User: What is the target, and where does the binder sit?

Target: MIWADFEDISGVKISLEEVEYELTVKEEGKEKIWYYQDDEIETDDFRNALNSLSASAFTEEEPADKEEISLTLQIDNENQPEAEIELYRYDGNKCLAVVDGEPVSLVDRSHVVDLIEAVNAIVLN

Starting design, an 82-residue minibinder: SSSYYNISPRMAELIEKLAKDKKNFEAYQELQSELEYVIKNGSKEEIEKQFKGVEELGAKKGVKAYIKLLFIELLFIYLEKN

Folding the sequences together gives this model.
């Protein structure tokens, strides 16, 4: 029942370089407004990077190298569903996407770099 | 559409193609496009019915993780619309 649970998203926990960051979202009127440490943020680059992750190939290989970044969707309802994506180094061109512990696909590393840069722009400014 | 899954015949066909060949990247991309269209054009009720049906059929056909990745990729398109 994961899609219905996305309606109740309250934030995203991000693990990057062994540091955890938390983006939170609050519904204000009919808009969802995103925050980092109580400051309203723009999420355009973060959203575009996530939308661009599209698989470039599918695989069942287990990760064998360093995690580059992981995201855990925070959903505030009674189901508390699992919604985690981990992105591991695979080679110079690809990262391995693992969804809730299951290897799924290779994604272009350039899009993972864009995601990391979007996160850094939010949490290091 | 079937009351069992509440999804369009096209989406059901794409899930079946992906289930038969998990390397069928074209079927995955087409499914993403169909769901994106539903997000942008459907009522909230239609979006919920179609996505629930995709999730259920995907789980039954053994491609749940692929559907979950797809849903994560579509999350912010959905949140911007709704």
């Amino acid at each position: 029942m994961i899609w219905a649970d996305f309606e109740d998203i309250s934030g995203v926990k991000i693990s990057l370089e062994e540091v955890e960051y938390e983006l939170t979202v609050k519904e204000e009127g009919k808009e969802k407004i995103w925050y980092y440490q109580d400051d309203e943020i723009e999420t355009d680059d973060f959203r575009n990077a996530l939308n661009s992750l599209s698989a470039s190939a599918f695989t069942e290989e287990e990760p064998a190298d360093k995690e580059e970044i992981s995201l855990t969707l925070q959903i505030d309802n009674e189901n508390q569903p699992e919604a985690e994506i981990e992105l591991y180094r695979y080679d110079g061109n690809k990262c391995l996407a693992v969804v809730d512990g299951e290897p799924v696909s290779l994604v272009d590393r350039s899009h993972v770099v864009d995601l990391i840069e979007a996160v850094n722009a939010i949490v290091l400014n | 559409s079937s009351s069992y899954y509440n999804i369009s015949p096209r989406m059901a066909e794409l899930i079946e193609k992906l289930a038969k060949d998990k390397k069928n990247f074209e079927a995955y991309q087409e499914l993403q496009s169909e769901l994106e269209y539903v997000i942008k054009n459907g009522s909230k009720e239609e979006i919920e019915k179609q996505f629930k049906g995709v999730e259920e059929l995907g789980a039954k056909k053994g491609v749940k993780a692929y559907i979950k990745l797809l849903f994560i990729e579509l999350l912010f398109i959905y949140l911007e619309k709704n």

Advisor: The target is a DUF4340 domain-containing protein from a Lachnospiraceae bacterium, possibly just one domain of it. The site spans its N-terminal residues, the stretch from Arg47 to Glu60, and strand residues including Leu73, Val99 and Val104. The binder meets it mainly through helix 4, with help from helices 2 and 3. All structures and outcomes here are computed predictions, untested by experiment.

User: Each step edits the parent sequence, meaning the best design so far. Is Lys22Arg an upgrade?

Advisor: No, it is predicted to be more of a sidegrade. In a binder loop, Lys22 grazes the target's Phe58 and Glu60, while arginine grazes only Phe58. Both are long and positive, which may make them interchangeable here. The parent sequence stays.

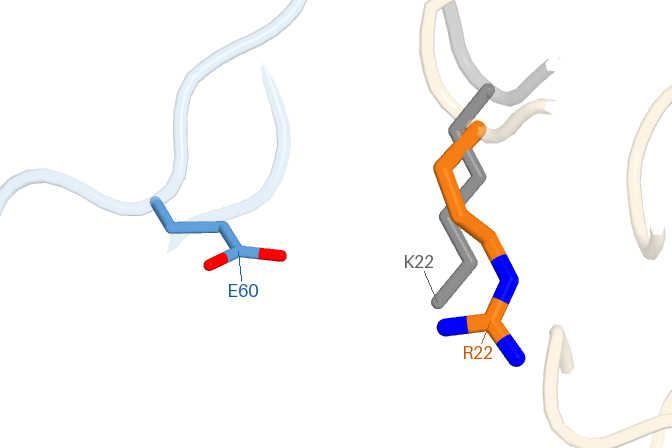
Lys22Arg near the target's Glu60, with the old side chain gray, the new one orange and target residues blue. The close-ups each come from a single predicted structure, whose polar contacts are dashed; a bond that most other predictions lack is treated as absent in the text.

User: Does Leu79Asn lose or gain affinity?

Advisor: It is predicted to lose a great deal, and is dropped. Leu79, on helix 4, rests against the target's Ile9 and Lys32. With asparagine, the binder cannot be placed reliably, so the new contacts are unknown. A polar amide is plausibly a poor partner for isoleucine.

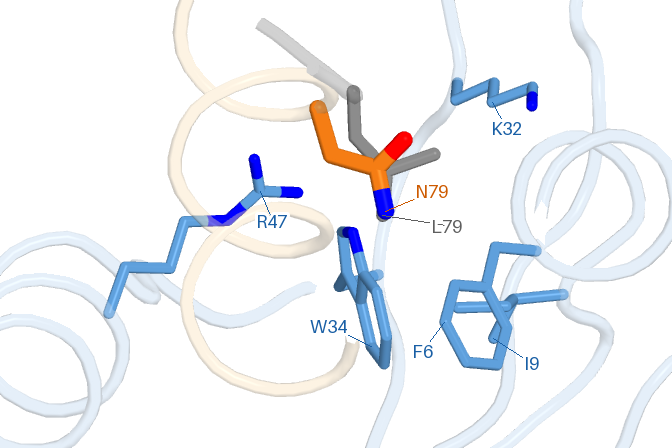
Leu79Asn with the target's Phe6, Ile9, Lys32, Trp34 and Arg47.

User: How does Tyr28Met affect the bound state?

Advisor: The modelled bound state is essentially unaltered, so tyrosine stays. On helix 2, Tyr28 leans on the target's Phe58. Methionine keeps that contact and adds Ala55, while the binder's Phe25 loses Phe58. The gains and losses may cancel.

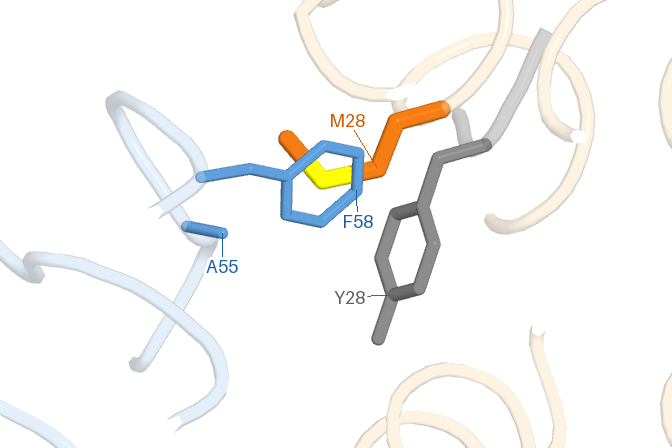
Tyr28Met beside the target's Ala55 and Phe58.

User: Is Ile39Leu an upgrade?

Advisor: No, a predicted sidegrade, and it is not kept. Ile39, on helix 2, has no consistent target contact. Leucine reaches the target's Trp3, but the binder's Leu79 loses the target's Ile9, apparently trading one greasy contact for another.

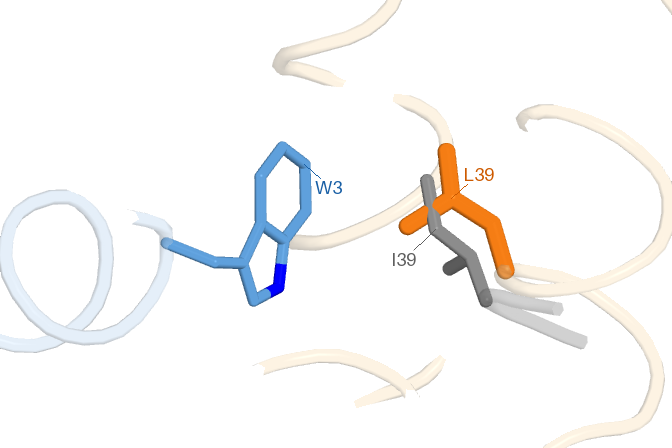
Ile39Leu beside the target's Trp3.

User: Does Glu73Asn lose or gain affinity?

Advisor: Neither, according to the prediction. Glu73, on helix 4, only skims the target between Leu50 and Ala55. Asparagine hydrogen-bonds to the backbone of Leu50 and Leu53, perhaps just repaying the cost of shedding water. Glutamate stays.

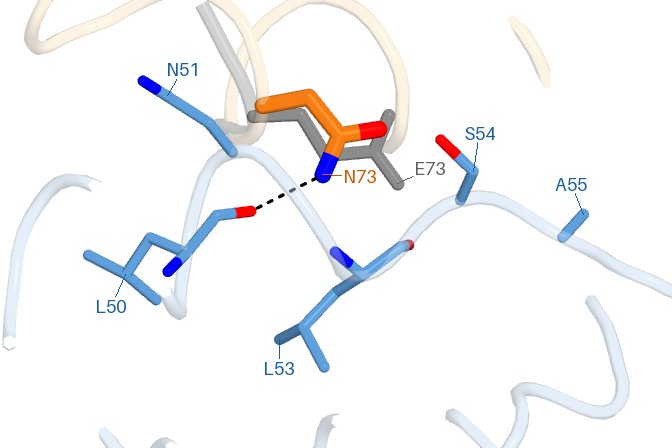
Glu73Asn with the target's Leu50, Asn51, Leu53, Ser54 and Ala55.

User: What does Glu80Ser do to the bound state?

Advisor: It is predicted to stabilise it greatly, and joins the parent sequence. Glu80, on helix 4, forms a salt bridge with the target's Arg47. Serine gives that up and nestles against Asn51. Meanwhile, the binder's Leu69 gains the target's Val104, and Ile72 gains Ala83 and Val99, though Ala65 and Phe71 lose contacts. The smaller side chain may let the helix settle better into the site.

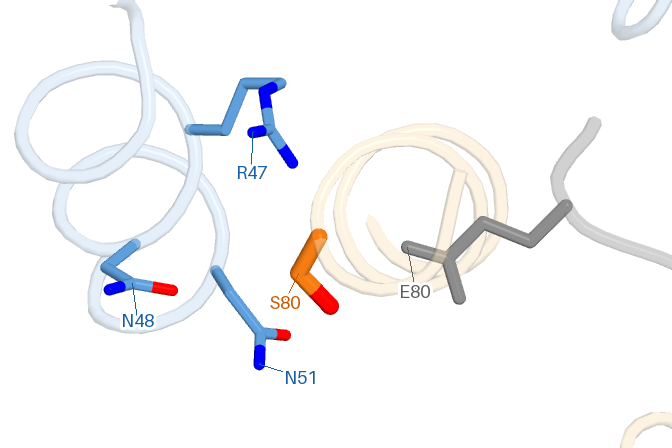
Glu80Ser with the target's Arg47, Asn48 and Asn51, the old binder superimposed on the new pose.

User: Is Phe25Asp an upgrade?

Advisor: No, a large predicted downgrade, so it is discarded. Phe25, on helix 2, covers the target from Ala55 to Phe58. Aspartate merely brushes Ala55 and Ser56, the binder shifts, and its Ile72 loses the target's Ala83 and Val99. A short, charged group seems unable to replace that nonpolar cover.

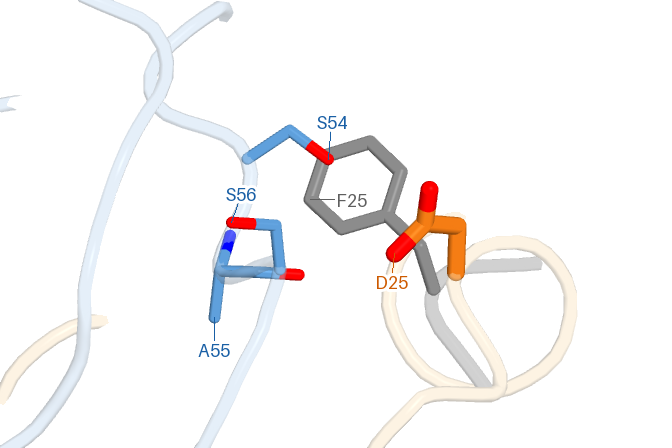
Phe25Asp with the target's Ser54, Ala55 and Ser56, the old binder superimposed on the new pose.

User: Does Phe25His lose or gain affinity?

Advisor: It loses heavily in the prediction, so phenylalanine stays. Histidine still meets the target's Ser56, Ala57 and Phe58, and hydrogen-bonds to the Ser56 backbone. However, it loses Ala55, and the binder's Leu69 and Ile72 lose hydrophobic contacts. The patch appears to prefer a nonpolar partner to a polar ring.

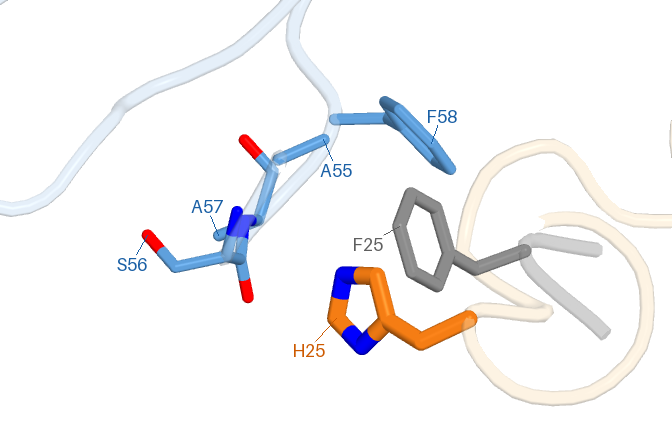
Phe25His against the target's Ala55, Ser56, Ala57 and Phe58.

User: How would you characterise the impact of Leu69Ile?

Advisor: The modelled bound state is strongly destabilised, and leucine stays. Leu69, on helix 4, spans the target's Val99 and Val104. Isoleucine holds only Val99, and the binder's Tyr66 also loses Val104. Branching closer to the backbone probably gives the wrong shape, despite similar hydrophobicity.

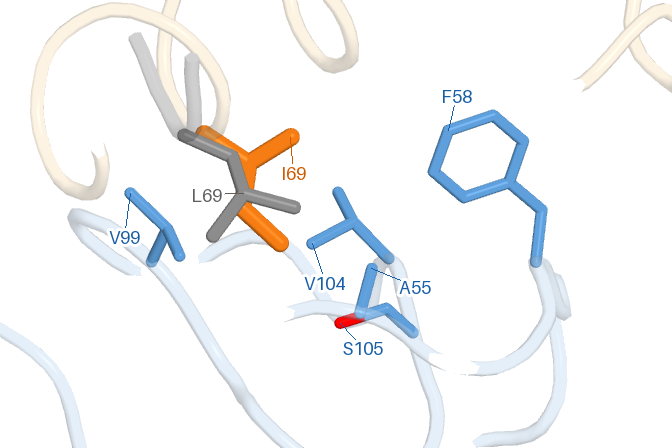
Leu69Ile among the target's Ala55, Phe58, Val99, Val104 and Ser105.

User: Is Tyr66Phe an upgrade?

Advisor: No, it is predicted to be a major downgrade and is not kept. Both rings, on helix 4, lie against the target's Phe58 and Val104. Elsewhere, the binder's Ile72 loses Ala83 and Val99, and its Glu73 loses a hydrogen bond to the target's Ala55 backbone. The local contacts do not explain why the hydroxyl matters.

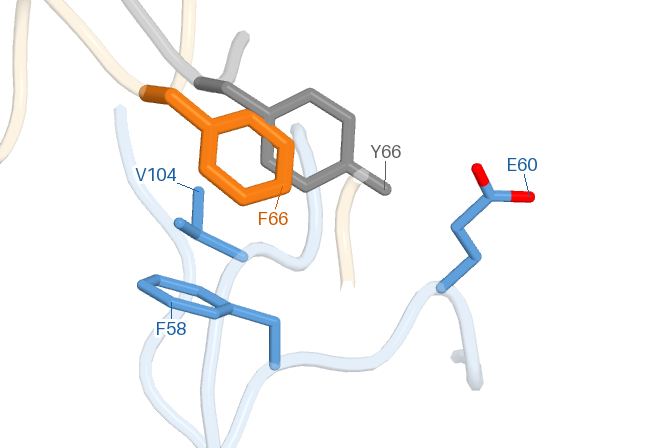
Tyr66Phe with the target's Phe58, Glu60 and Val104.

User: Does Phe76Met lose or gain affinity?

Advisor: It is expected to lose substantially, so it is set aside. Phe76, on helix 4, sits against the target's Leu50 and Leu73. Methionine keeps Leu50 but exchanges Leu73 for Leu53 and Ile85. A broad, rigid ring may fill this hydrophobic spot better than a flexible chain.

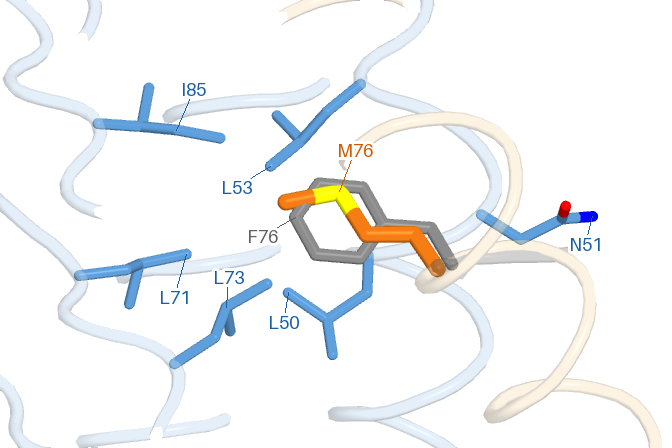
Phe76Met among the target's Leu50, Asn51, Leu53, Leu71, Leu73 and Ile85.

User: How does Phe71Leu affect the bound state?

Advisor: It is predicted to destabilise it sharply, and phenylalanine stays. The binder's Phe71, on helix 4, touches the target's Met1, whereas leucine touches Trp3. Nearby, the binder's Leu74 loses the target's Phe6, and Leu75 loses the target's Leu73. The ring's bulk may help seat those neighbours.

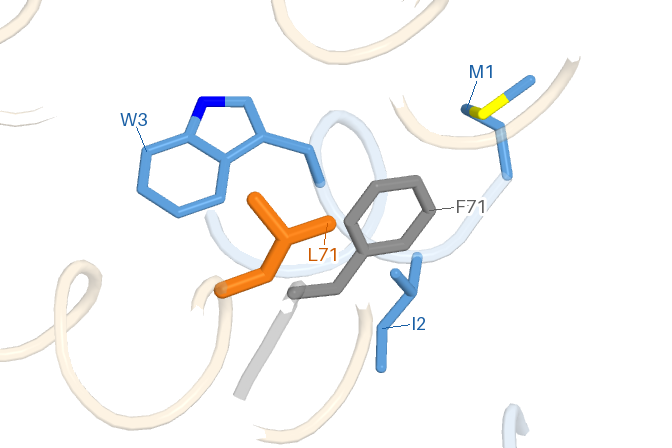
Phe71Leu beside the target's Met1, Ile2 and Trp3.

User: Is Phe76Arg an upgrade?

Advisor: No, a severe predicted downgrade, also discarded. Phenylalanine lies against the target's Leu50 and Leu73, but with arginine no trustworthy binding arrangement emerges. Burying a charge among leucines is probably costly, especially where even methionine fares poorly.

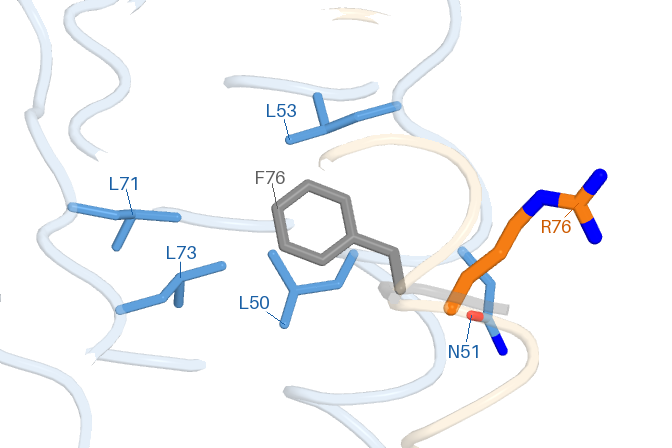
Phe76Arg with the target's Leu50, Asn51, Leu53, Leu71 and Leu73.

User: Does Gln32Lys lose or gain affinity?

Advisor: It gains predicted affinity and is carried forward. The binder's Gln32, on helix 2, makes no lasting target contact. Lysine just reaches the target's Ser54, and the binder's Ala65 regains the target's Glu102. Those contacts explain little, though positive charge may suit this acidic target.

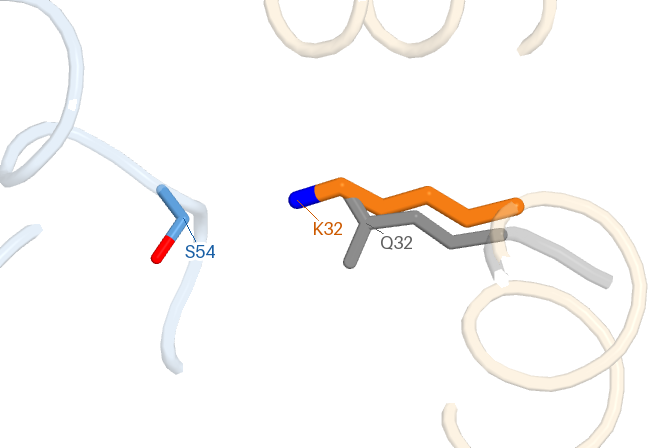
Gln32Lys near the target's Ser54.

User: What is the impact of Glu73Gln on the bound state?

Advisor: The modelled bound state is greatly destabilised, so glutamate stays. Glu73 now rests on the target's Ser54 and hydrogen-bonds to the Ala55 backbone. Glutamine bonds to Ser54 instead, and the binder's Phe51 and Leu74 lose the target's Phe6. The lost backbone bond may matter. Asparagine, tolerated in an earlier parent sequence, is also uncharged but makes backbone bonds of its own.

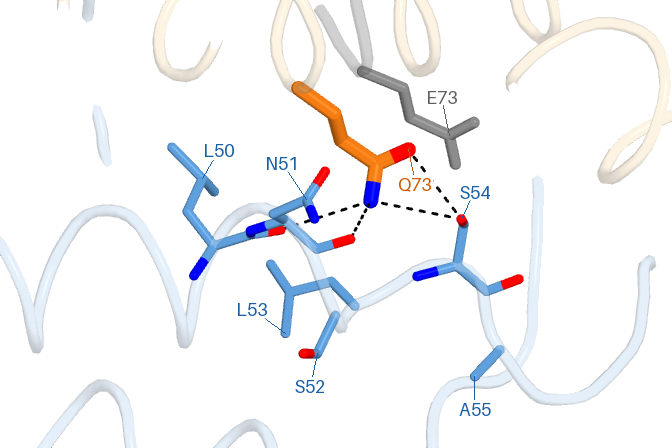
Glu73Gln alongside the target's Leu50 to Ala55.

User: Is Tyr28Phe an upgrade?

Advisor: No, more of a sidegrade in the prediction, so tyrosine remains. Either ring contacts the target's Phe58. Together with the methionine result, this suggests that nonpolar contact suffices here.

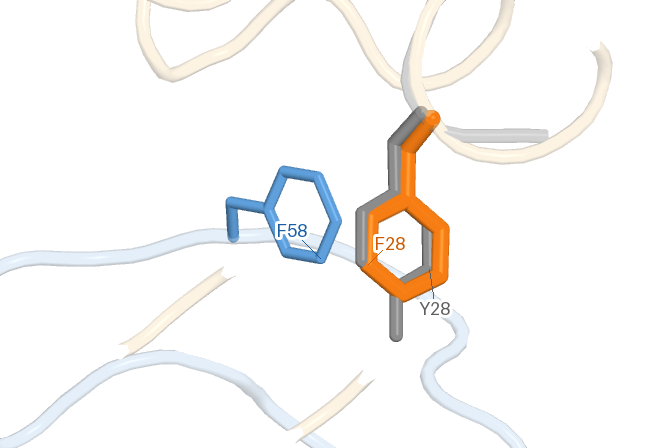
Tyr28Phe beside the target's Phe58.

User: Does Glu48Ser lose or gain affinity?

Advisor: Neither gain nor loss is predicted, and the parent sequence stands. On helix 3, Glu48 only grazes the target's Ala4, and serine grazes Met1 and Ala4. The position seems too peripheral for this change to matter.

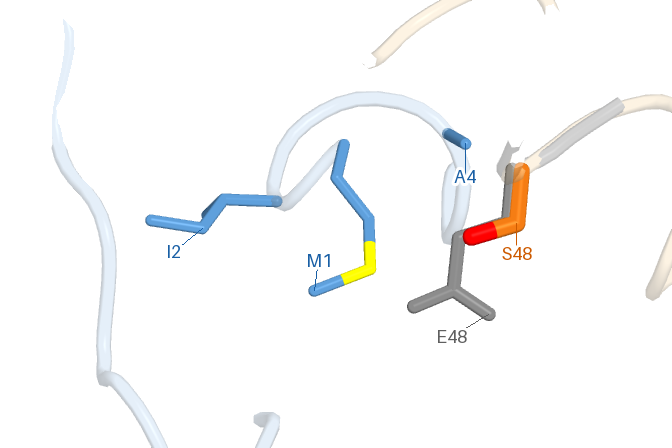
Glu48Ser near the target's Met1, Ile2 and Ala4.

User: How would you characterise the impact of Phe25Met?

Advisor: The bound state is predicted to be stabilised, and the edit is kept. Like phenylalanine, methionine covers the target from Ala55 to Phe58. The binder's Lys22 gains a salt bridge with the target's Glu60, and Tyr78 gains the target's Lys32. Unlike aspartate and histidine, methionine keeps the cover nonpolar, and its flexibility may ease the surrounding fit.

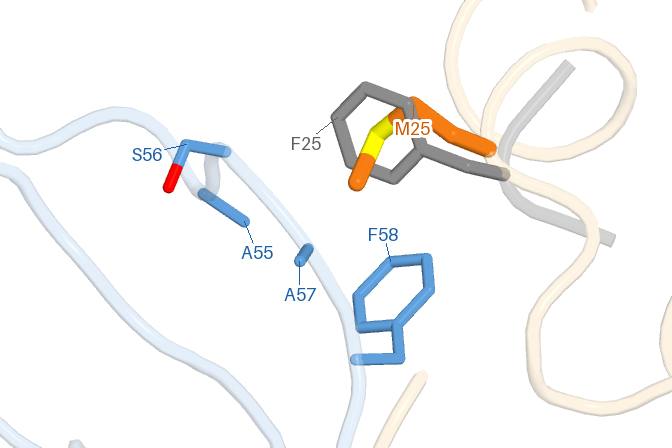
Phe25Met against the target's Ala55, Ser56, Ala57 and Phe58.

User: Which design is best overall?

Advisor: The one carrying Phe25Met/Gln32Lys/Glu80Ser. It is predicted to bind far better than the start, with a confidently modelled interface.

Final design: SSSYYNISPRMAELIEKLAKDKKNMEAYQELKSELEYVIKNGSKEEIEKQFKGVEELGAKKGVKAYIKLLFIELLFIYLSKN

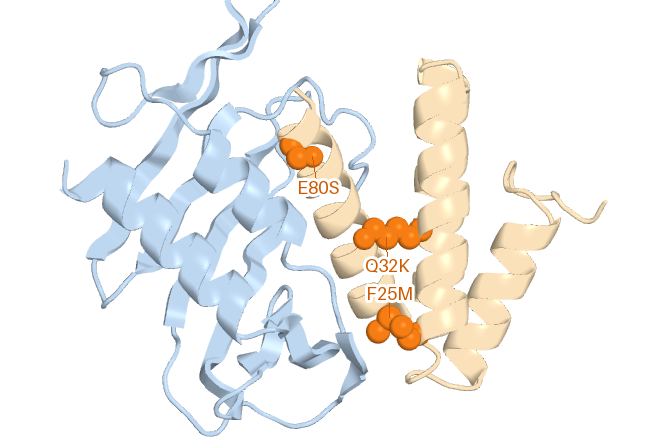
The final complex, with the target pale blue, the binder pale orange and side chains that differ from the start as orange spheres.

User: What does this target want from a binder?

Advisor: The predictions favor a closely fitted, mostly hydrophobic face on helix 4. That means Tyr66 against the target's Phe58 and Val104, Leu69 across Val99 and Val104, Phe71 by the N-terminus, Phe76 against Leu50 and Leu73, and Leu79 by Ile9. Polar contacts complete the face, with the binder's Glu73 bonding to the target's Ala55 backbone and a small Ser80 bonding to Asn51.

On helix 2, they favor a nonpolar side chain at 25, with methionine the best of those tried, and lysine at 32. Binder positions 22, 28, 39 and 48 tolerate the changes tried.

They disfavor polar or charged replacements at binder positions 25, 76 and 79, glutamine at 73, and glutamate at 80 despite its salt bridge. Even conservative swaps at 66, 69, 71 and 76 carry large predicted losses, so shape appears to matter as well as hydrophobicity.